# Side-chain swaps in a minibinder for an Actinomycetes glutaredoxin domain-containing protein

Target, a glutaredoxin domain-containing protein from Actinomycetes: MAEVTMYGADWCGDCRRSKALLNTTGVEFEMKDVENNEEFTEEARAISGRTNIPVIQFADGKFLVEPSDAELHAELKLRGLVS

Starting design, a 78-residue minibinder: EEAREREEVKRRGKELKERYERLRDKAKREGMSEKTAKQLAIIAIALENFESKVDNGPVADLRTLLNWLENAIRRAIQ

Predicted structure:
Amino acid sequence: MAEVTMYGADWCGDCRRSKALLNTTGVEFEMKDVENNEEFTEEARAISGRTNIPVIQFADGKFLVEPSDAELHAELKLRGLVS
Amino acid sequence: EEAREREEVKRRGKELKERYERLRDKAKREGMSEKTAKQLAIIAIALENFESKVDNGPVADLRTLLNWLENAIRRAIQ
């Protein structure tokens, strides 16, 4: 299981921003693209209870919805995934 | 310029939402295939994202989303 899973779509600006942060920091993540995969849409909704994306979930089940770069980076740092 | 561009984006978004609603209503009347139901569900999520950001989100992001929405609706009609 990946340490970070991102539910998102390329048409979503916030998704592109969070994806860019993950790529820039070198954090390994699994991308679950909701654009063409209804089951990933349902998974994301089950996690957060809402339809908003991105949903970024960590291995322990904690998740973030539409996080700022600062919020996402802070969580990655807390988990030892970035310096 | 941004104010003009945002009004254009709002107008286009309203048009696309109306097209989606007509497609959804037609599908409800005529019986909705599993494929059409999946297409409409994804379009609805993208529309909610657009509406949540239309007043304050970056115009470039909104345009990208509208382009995707238009293509997705067109595909769902076919």

All structures and binding outcomes here came from computed models of the complex, with nothing measured.

The binder's second and third helices met the target around its loop residue Trp11. Charged target side chains bordered the site, among them Asp14, Arg16, Glu35, Glu38 and Glu66. Each variant made one swap in the running best, initially the starting design.

## Variant 1: Ile45Arg

Binder Ile45, in helix 2, rested against target Trp11. With Ile45Arg, the binder was predicted to hold the target far less firmly. No reliable complex emerged, perhaps because a long, charged side chain was costly to bury there.

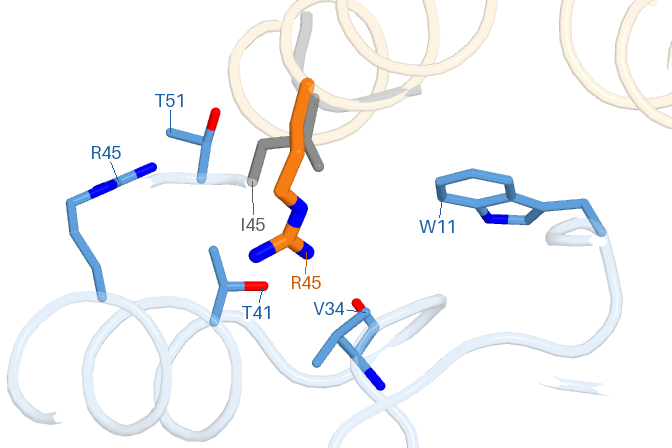
Ile45Arg overlaid on the earlier pose near target Trp11, Thr41 and Arg45, with the old side chain gray, the new one orange and target residues blue. Throughout, dashed lines are the polar contacts of just the one model drawn; the text follows the consensus of the predictions, so the two can differ.

## Variant 2: Lys38Asn

Binder Lys38, in helix 2, lay against target Glu38. The Lys38Asn change sharply decreased predicted affinity and left the binder's placement uncertain. Asparagine probably lacked the reach and positive charge that suited this acidic neighbour.

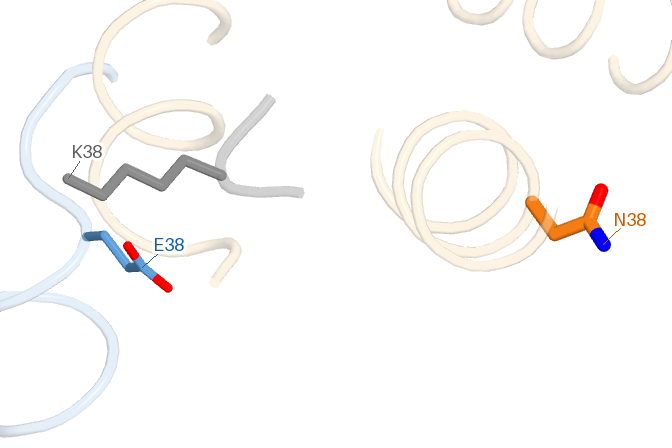
Lys38Asn overlaid on the earlier pose, beside target Glu38.

## Variant 3: Trp68Lys

Binder Trp68, in helix 3, touched target Trp11 and Glu35 and hydrogen-bonded to the latter. Against the running best, the Trp68Lys variant's modelled binding was judged far worse. It had no dependable docking position, plausibly because a flexible lysine could not replace the broad indole ring.

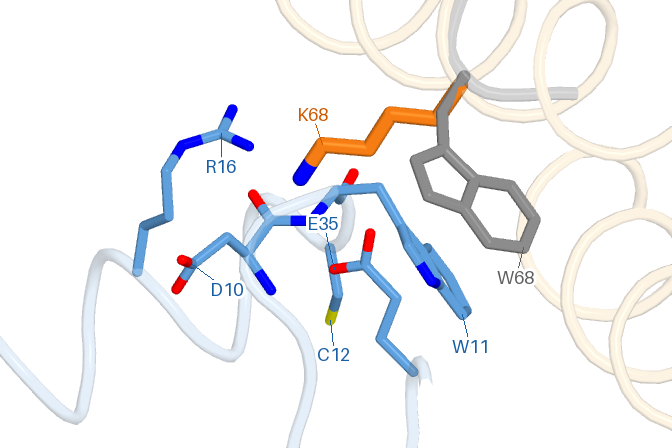
Trp68Lys superimposed on the earlier pose, near target Trp11, Arg16 and Glu35.

## Variant 4: Asp61Ser

Binder Asp61, in helix 3, contacted target Gly13 and formed a salt bridge with target Arg16. Relative to the running best, Asp61Ser made a much poorer predicted binder. The models settled on no clear arrangement, and losing the charge pair was a likely cause.

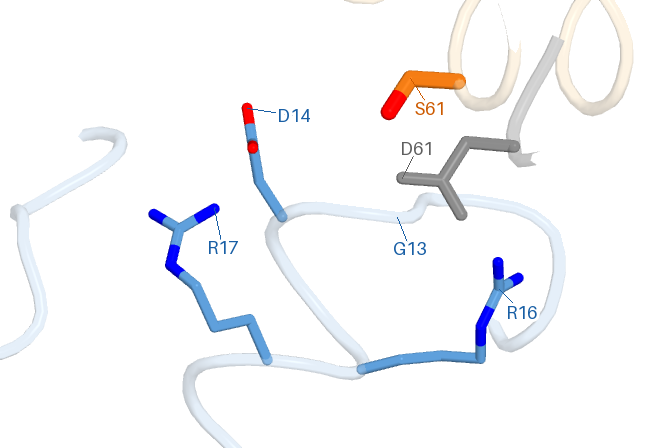
Asp61Ser with target Gly13, Asp14, Arg16 and Arg17.

## Variant 5: Asn49Leu

Binder Asn49, in helix 2, sat against target Trp11. With Asn49Leu, the computed hold on the target was far weaker. The binder could not be placed reliably. Leucine is similar in size, so asparagine's polar amide may have mattered.

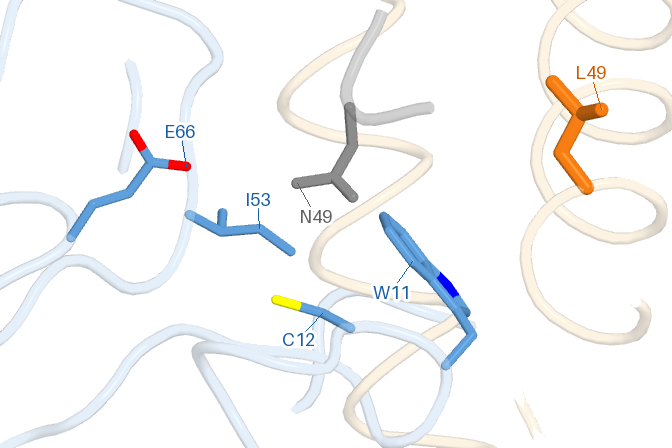
Asn49Leu overlaid on the earlier pose, near target Trp11, Ile53 and Glu66.

## Variant 6: Trp68Asn

Trp68Asn put a small amide in place of the binder ring that met target Trp11 and Glu35. The change greatly lowered expected affinity, leaving no convincing complex. Asparagine and lysine can both donate hydrogen bonds, which suggested that tryptophan's size and shape were needed too.

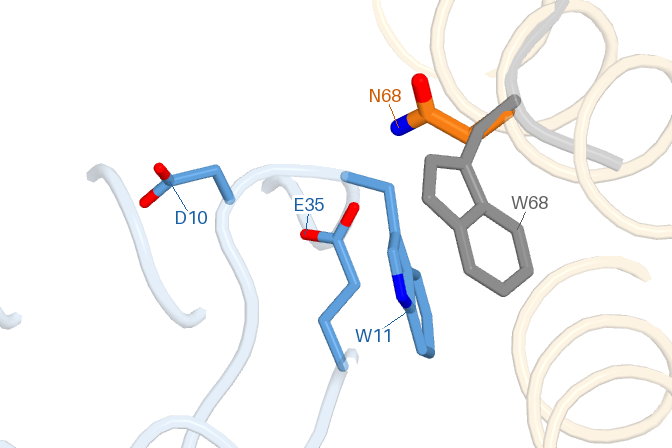
Trp68Asn superimposed on the earlier pose, with target Asp10, Trp11 and Glu35.

## Variant 7: Lys53Leu

Binder Lys53, in helix 2, formed salt bridges with target Asp14 and Glu66. The Lys53Leu variant's predicted binding was judged far worse than the running best's. Its position was unresolved, and leucine presumably left those acidic groups without a compensating charge.

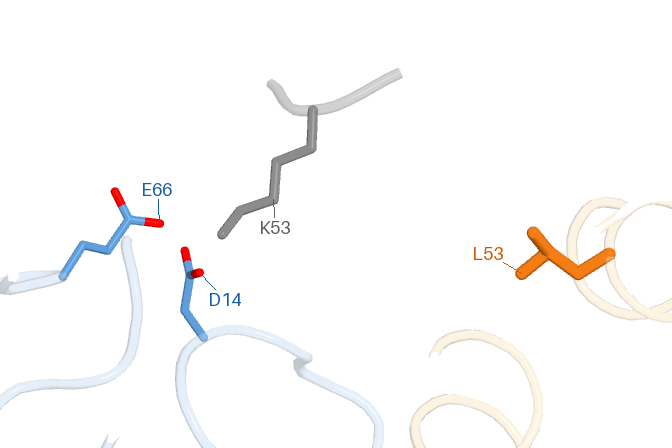
Lys53Leu overlaid on the earlier pose, with target Asp14 and Glu66.

## Variant 8: Ala46Leu

Binder Ala46, in helix 2, touched target Trp11. Ala46Leu made the design a far poorer binder in the models. No trustworthy fit was found, probably because a space suited to a methyl group could not take leucine.

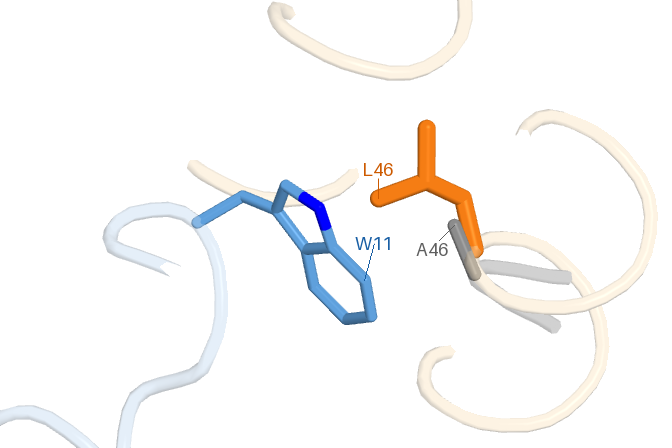
Ala46Leu laid onto the earlier pose, beside target Trp11.

## Variant 9: Asp61Gln

Asp61Gln put a longer, neutral side chain where the binder met target Gly13 and Arg16. With it, the binder was predicted to grip much less firmly. Its docking was uncertain, as with serine, pointing to negative charge as the feature both replacements lacked.

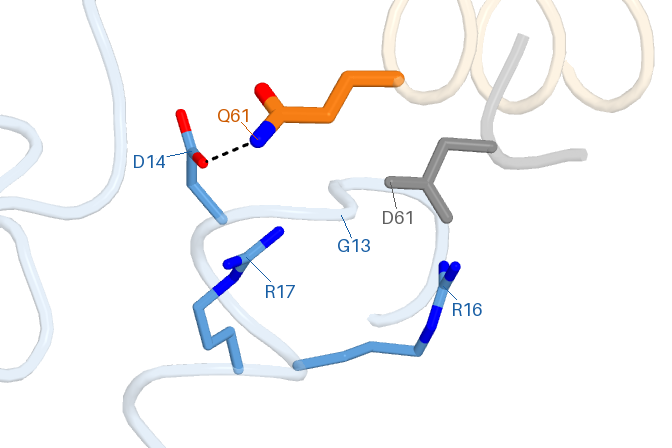
Asp61Gln near target Gly13, Arg16 and Arg17.

## Variant 10: Leu65Phe

Binder Leu65, in helix 3, leaned on target Trp11. The Leu65Phe change steeply decreased computed affinity. The complex was poorly defined, possibly because the rigid ring crowded the site. The starting design remained the running best.

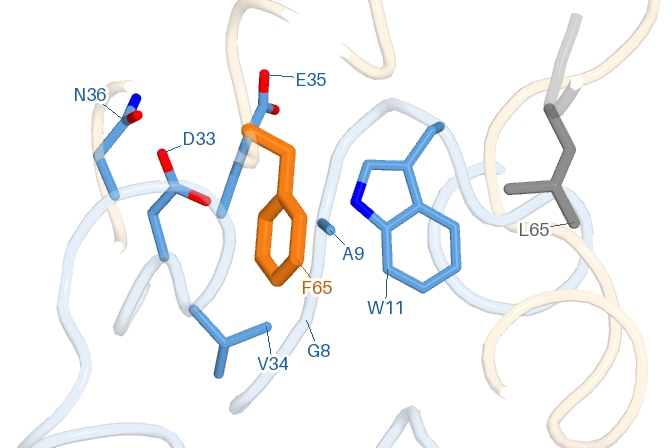
Leu65Phe overlaid on the earlier pose, near target Trp11, Val34 and Glu35.

## Variant 11: Ala41Ser

Binder Ala41, in helix 2, had no consistent contact with the target. Compared with the running best, the Ala41Ser variant's modelled binding was judged better, and the swap was carried forward. Serine made no lasting contact either, so the contacts did not explain the gain.

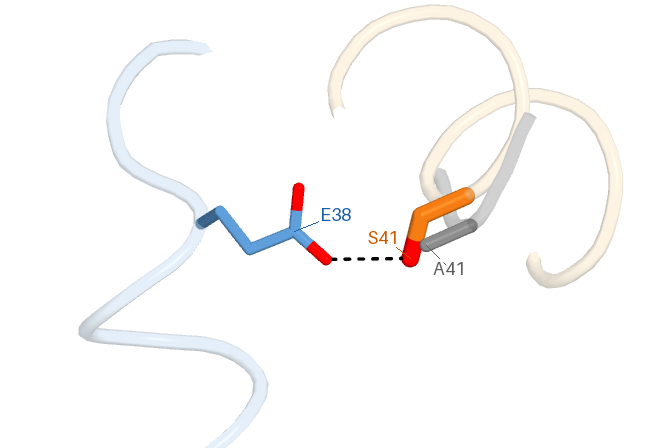
Ala41Ser with target Glu38.

## Variant 12: Leu65Phe

Leu65Phe again replaced the binder leucine beside target Trp11, now with Ser41 present. Relative to the running best, it made a much poorer predicted binder and was dropped. There was still no dependable placement, consistent with too little room for the ring.

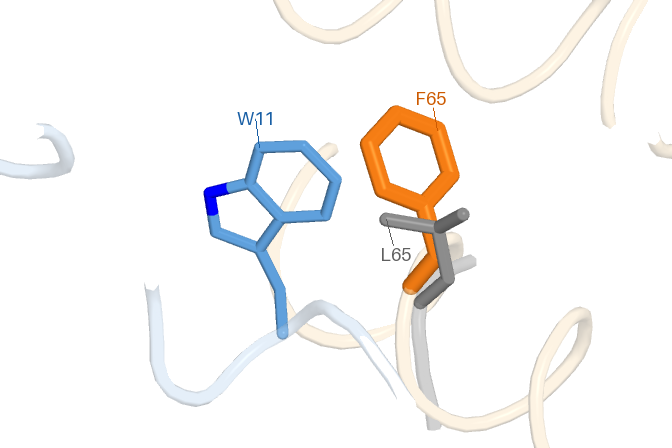
Leu65Phe beside target Trp11.

## Variant 13: Thr64Ile

Binder Thr64, in helix 3, only grazed target Arg16. With Thr64Ile, the binder was predicted to hold the target more firmly, and the swap joined Ala41Ser in the running best.

Ile64 packed against target Arg16, while binder Ile42 gained contact with target Val34. Isoleucine keeps threonine's branched shape but offers more nonpolar surface, which probably suited the hydrocarbon stretch of the arginine side chain.

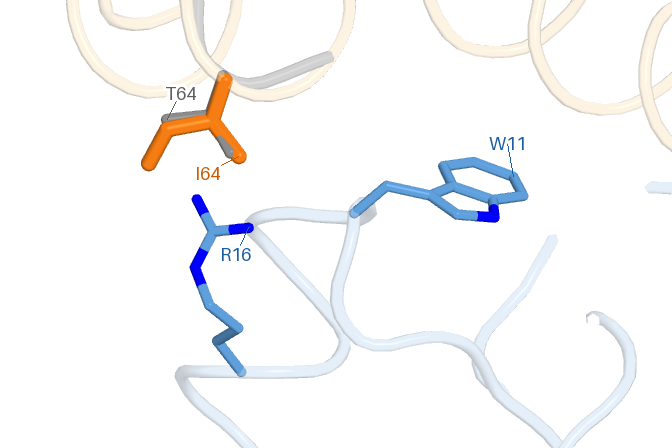
Thr64Ile with target Trp11 and Arg16.

## Variant 14: Leu65Phe

Binder Leu65, the neighbour of target Trp11, was next swapped with both Ser41 and Ile64 present. The Leu65Phe change greatly decreased predicted affinity and was not kept.

This time phenylalanine was modelled against target Trp11, but binder Ile42 lost its contact with target Val34. Fitting the larger ring may have disturbed packing elsewhere.

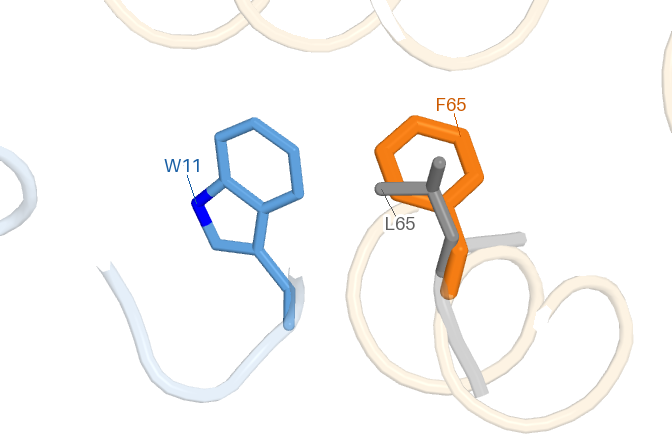
Leu65Phe shown with target Trp11.

## Variant 15: Ile45Phe

In the running best, binder Ile45 now lay against target Thr41. The Ile45Phe variant's computed binding was judged far better, and the swap was retained alongside Ala41Ser + Thr64Ile.

Phe45 reached target Val34, Thr41, Ala44, Arg45, Thr51 and Ile53. Binder Ile42 traded target Val34 for Asn36, Asn37 and Glu38. Binder Glu48 lost a hydrogen bond to target Thr51, and binder Asp61 lost a salt bridge to target Arg17.

The ring apparently filled a hollow between a target helix and nearby loops well enough to outweigh those losses. Isoleucine may have been too small for that space, and arginine too polar.

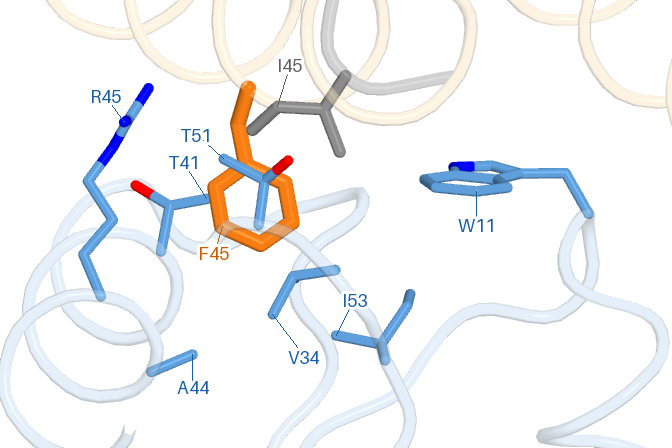
Ile45Phe with target Val34, Thr41, Ala44, Arg45, Thr51 and Ile53.

## Variant 16: Ile77Ala

Binder Ile77, near the end of helix 3, made no persistent target contact. Relative to the running best, Ile77Ala gave a roughly equivalent predicted binder and was not adopted. Alanine also stayed clear of the target, which probably explained why little changed.

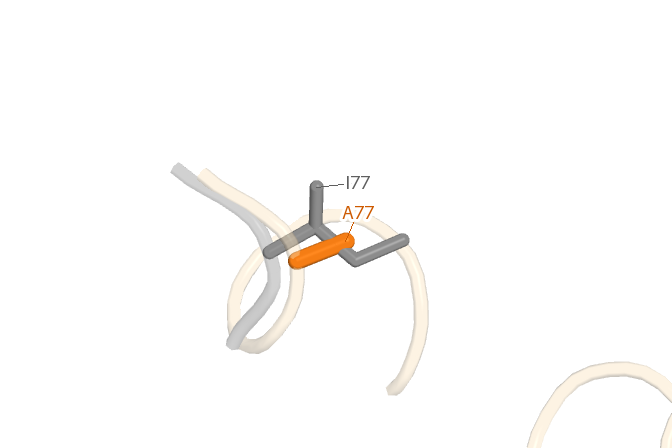
Ile77Ala, with no target residue near enough to draw.

## Variant 17: Asn49Asp

Binder Asn49 touched target Trp11 and now shared hydrogen bonds with target Thr51, involving the backbone of each residue. With Asn49Asp, the binder was predicted to hold the target far less firmly, so asparagine stayed.

Asp49 placed a negative charge near target Glu66, and binder Phe45 lost contact with target Val34, Ala44 and Arg45. New hydrogen bonds joined binder Glu48 to target Thr51, binder Ser52 to target Asn52, and binder Lys53 to the backbone of target Ile53. Repulsion and looser packing probably outweighed them. Together with Asn49Leu, this suggested a need for a polar but uncharged side chain.

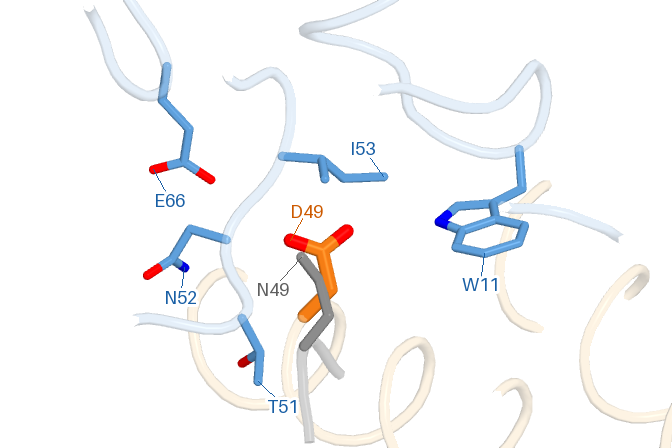
Asn49Asp with target Trp11, Thr51, Asn52, Ile53 and Glu66.

## The final design

The overall best was Ala41Ser + Ile45Phe + Thr64Ile, with a confidently modelled interface and far better predicted binding than the start.

Final sequence: EEAREREEVKRRGKELKERYERLRDKAKREGMSEKTAKQLSIIAFALENFESKVDNGPVADLRILLNWLENAIRRAIQ

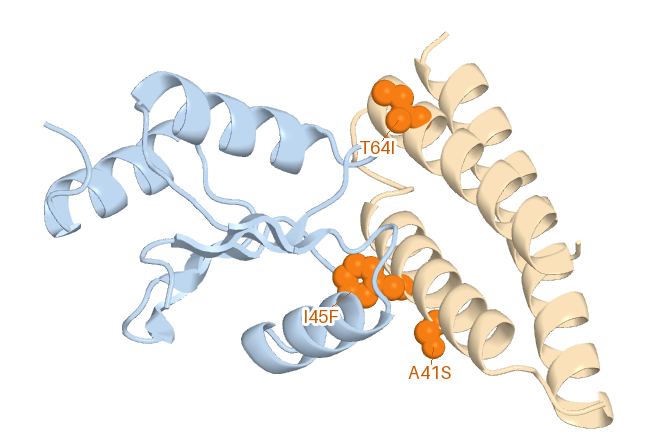
The whole final complex, with the target pale blue, the binder pale orange and the Ala41Ser + Ile45Phe + Thr64Ile side chains as orange spheres.

## What this target wants from a binder

The predictions favoured a close fit around target Trp11, supplied in the final design by binder Ala46, Asn49, Ile64, Leu65 and Trp68. That meant a small residue at 46, a neutral amide at 49, branched nonpolar side chains at 64 and 65, and a broad indole at 68. They also strongly favoured phenylalanine at binder position 45, reaching the patch around target Val34, Thr41 and Ile53.

Around this core, the models preferred complementary charges: binder Lys38 by target Glu38, binder Lys53 by target Asp14 and Glu66, and binder Asp61 by target Arg16. Binder Ser41 was favoured for no evident reason, while shortening binder Ile77 mattered little.

The predictions argued against removing those charges, adding bulk at 46 or 65, or giving up the ring at 68. They also disfavoured arginine at 45, and either leucine or aspartate at 49.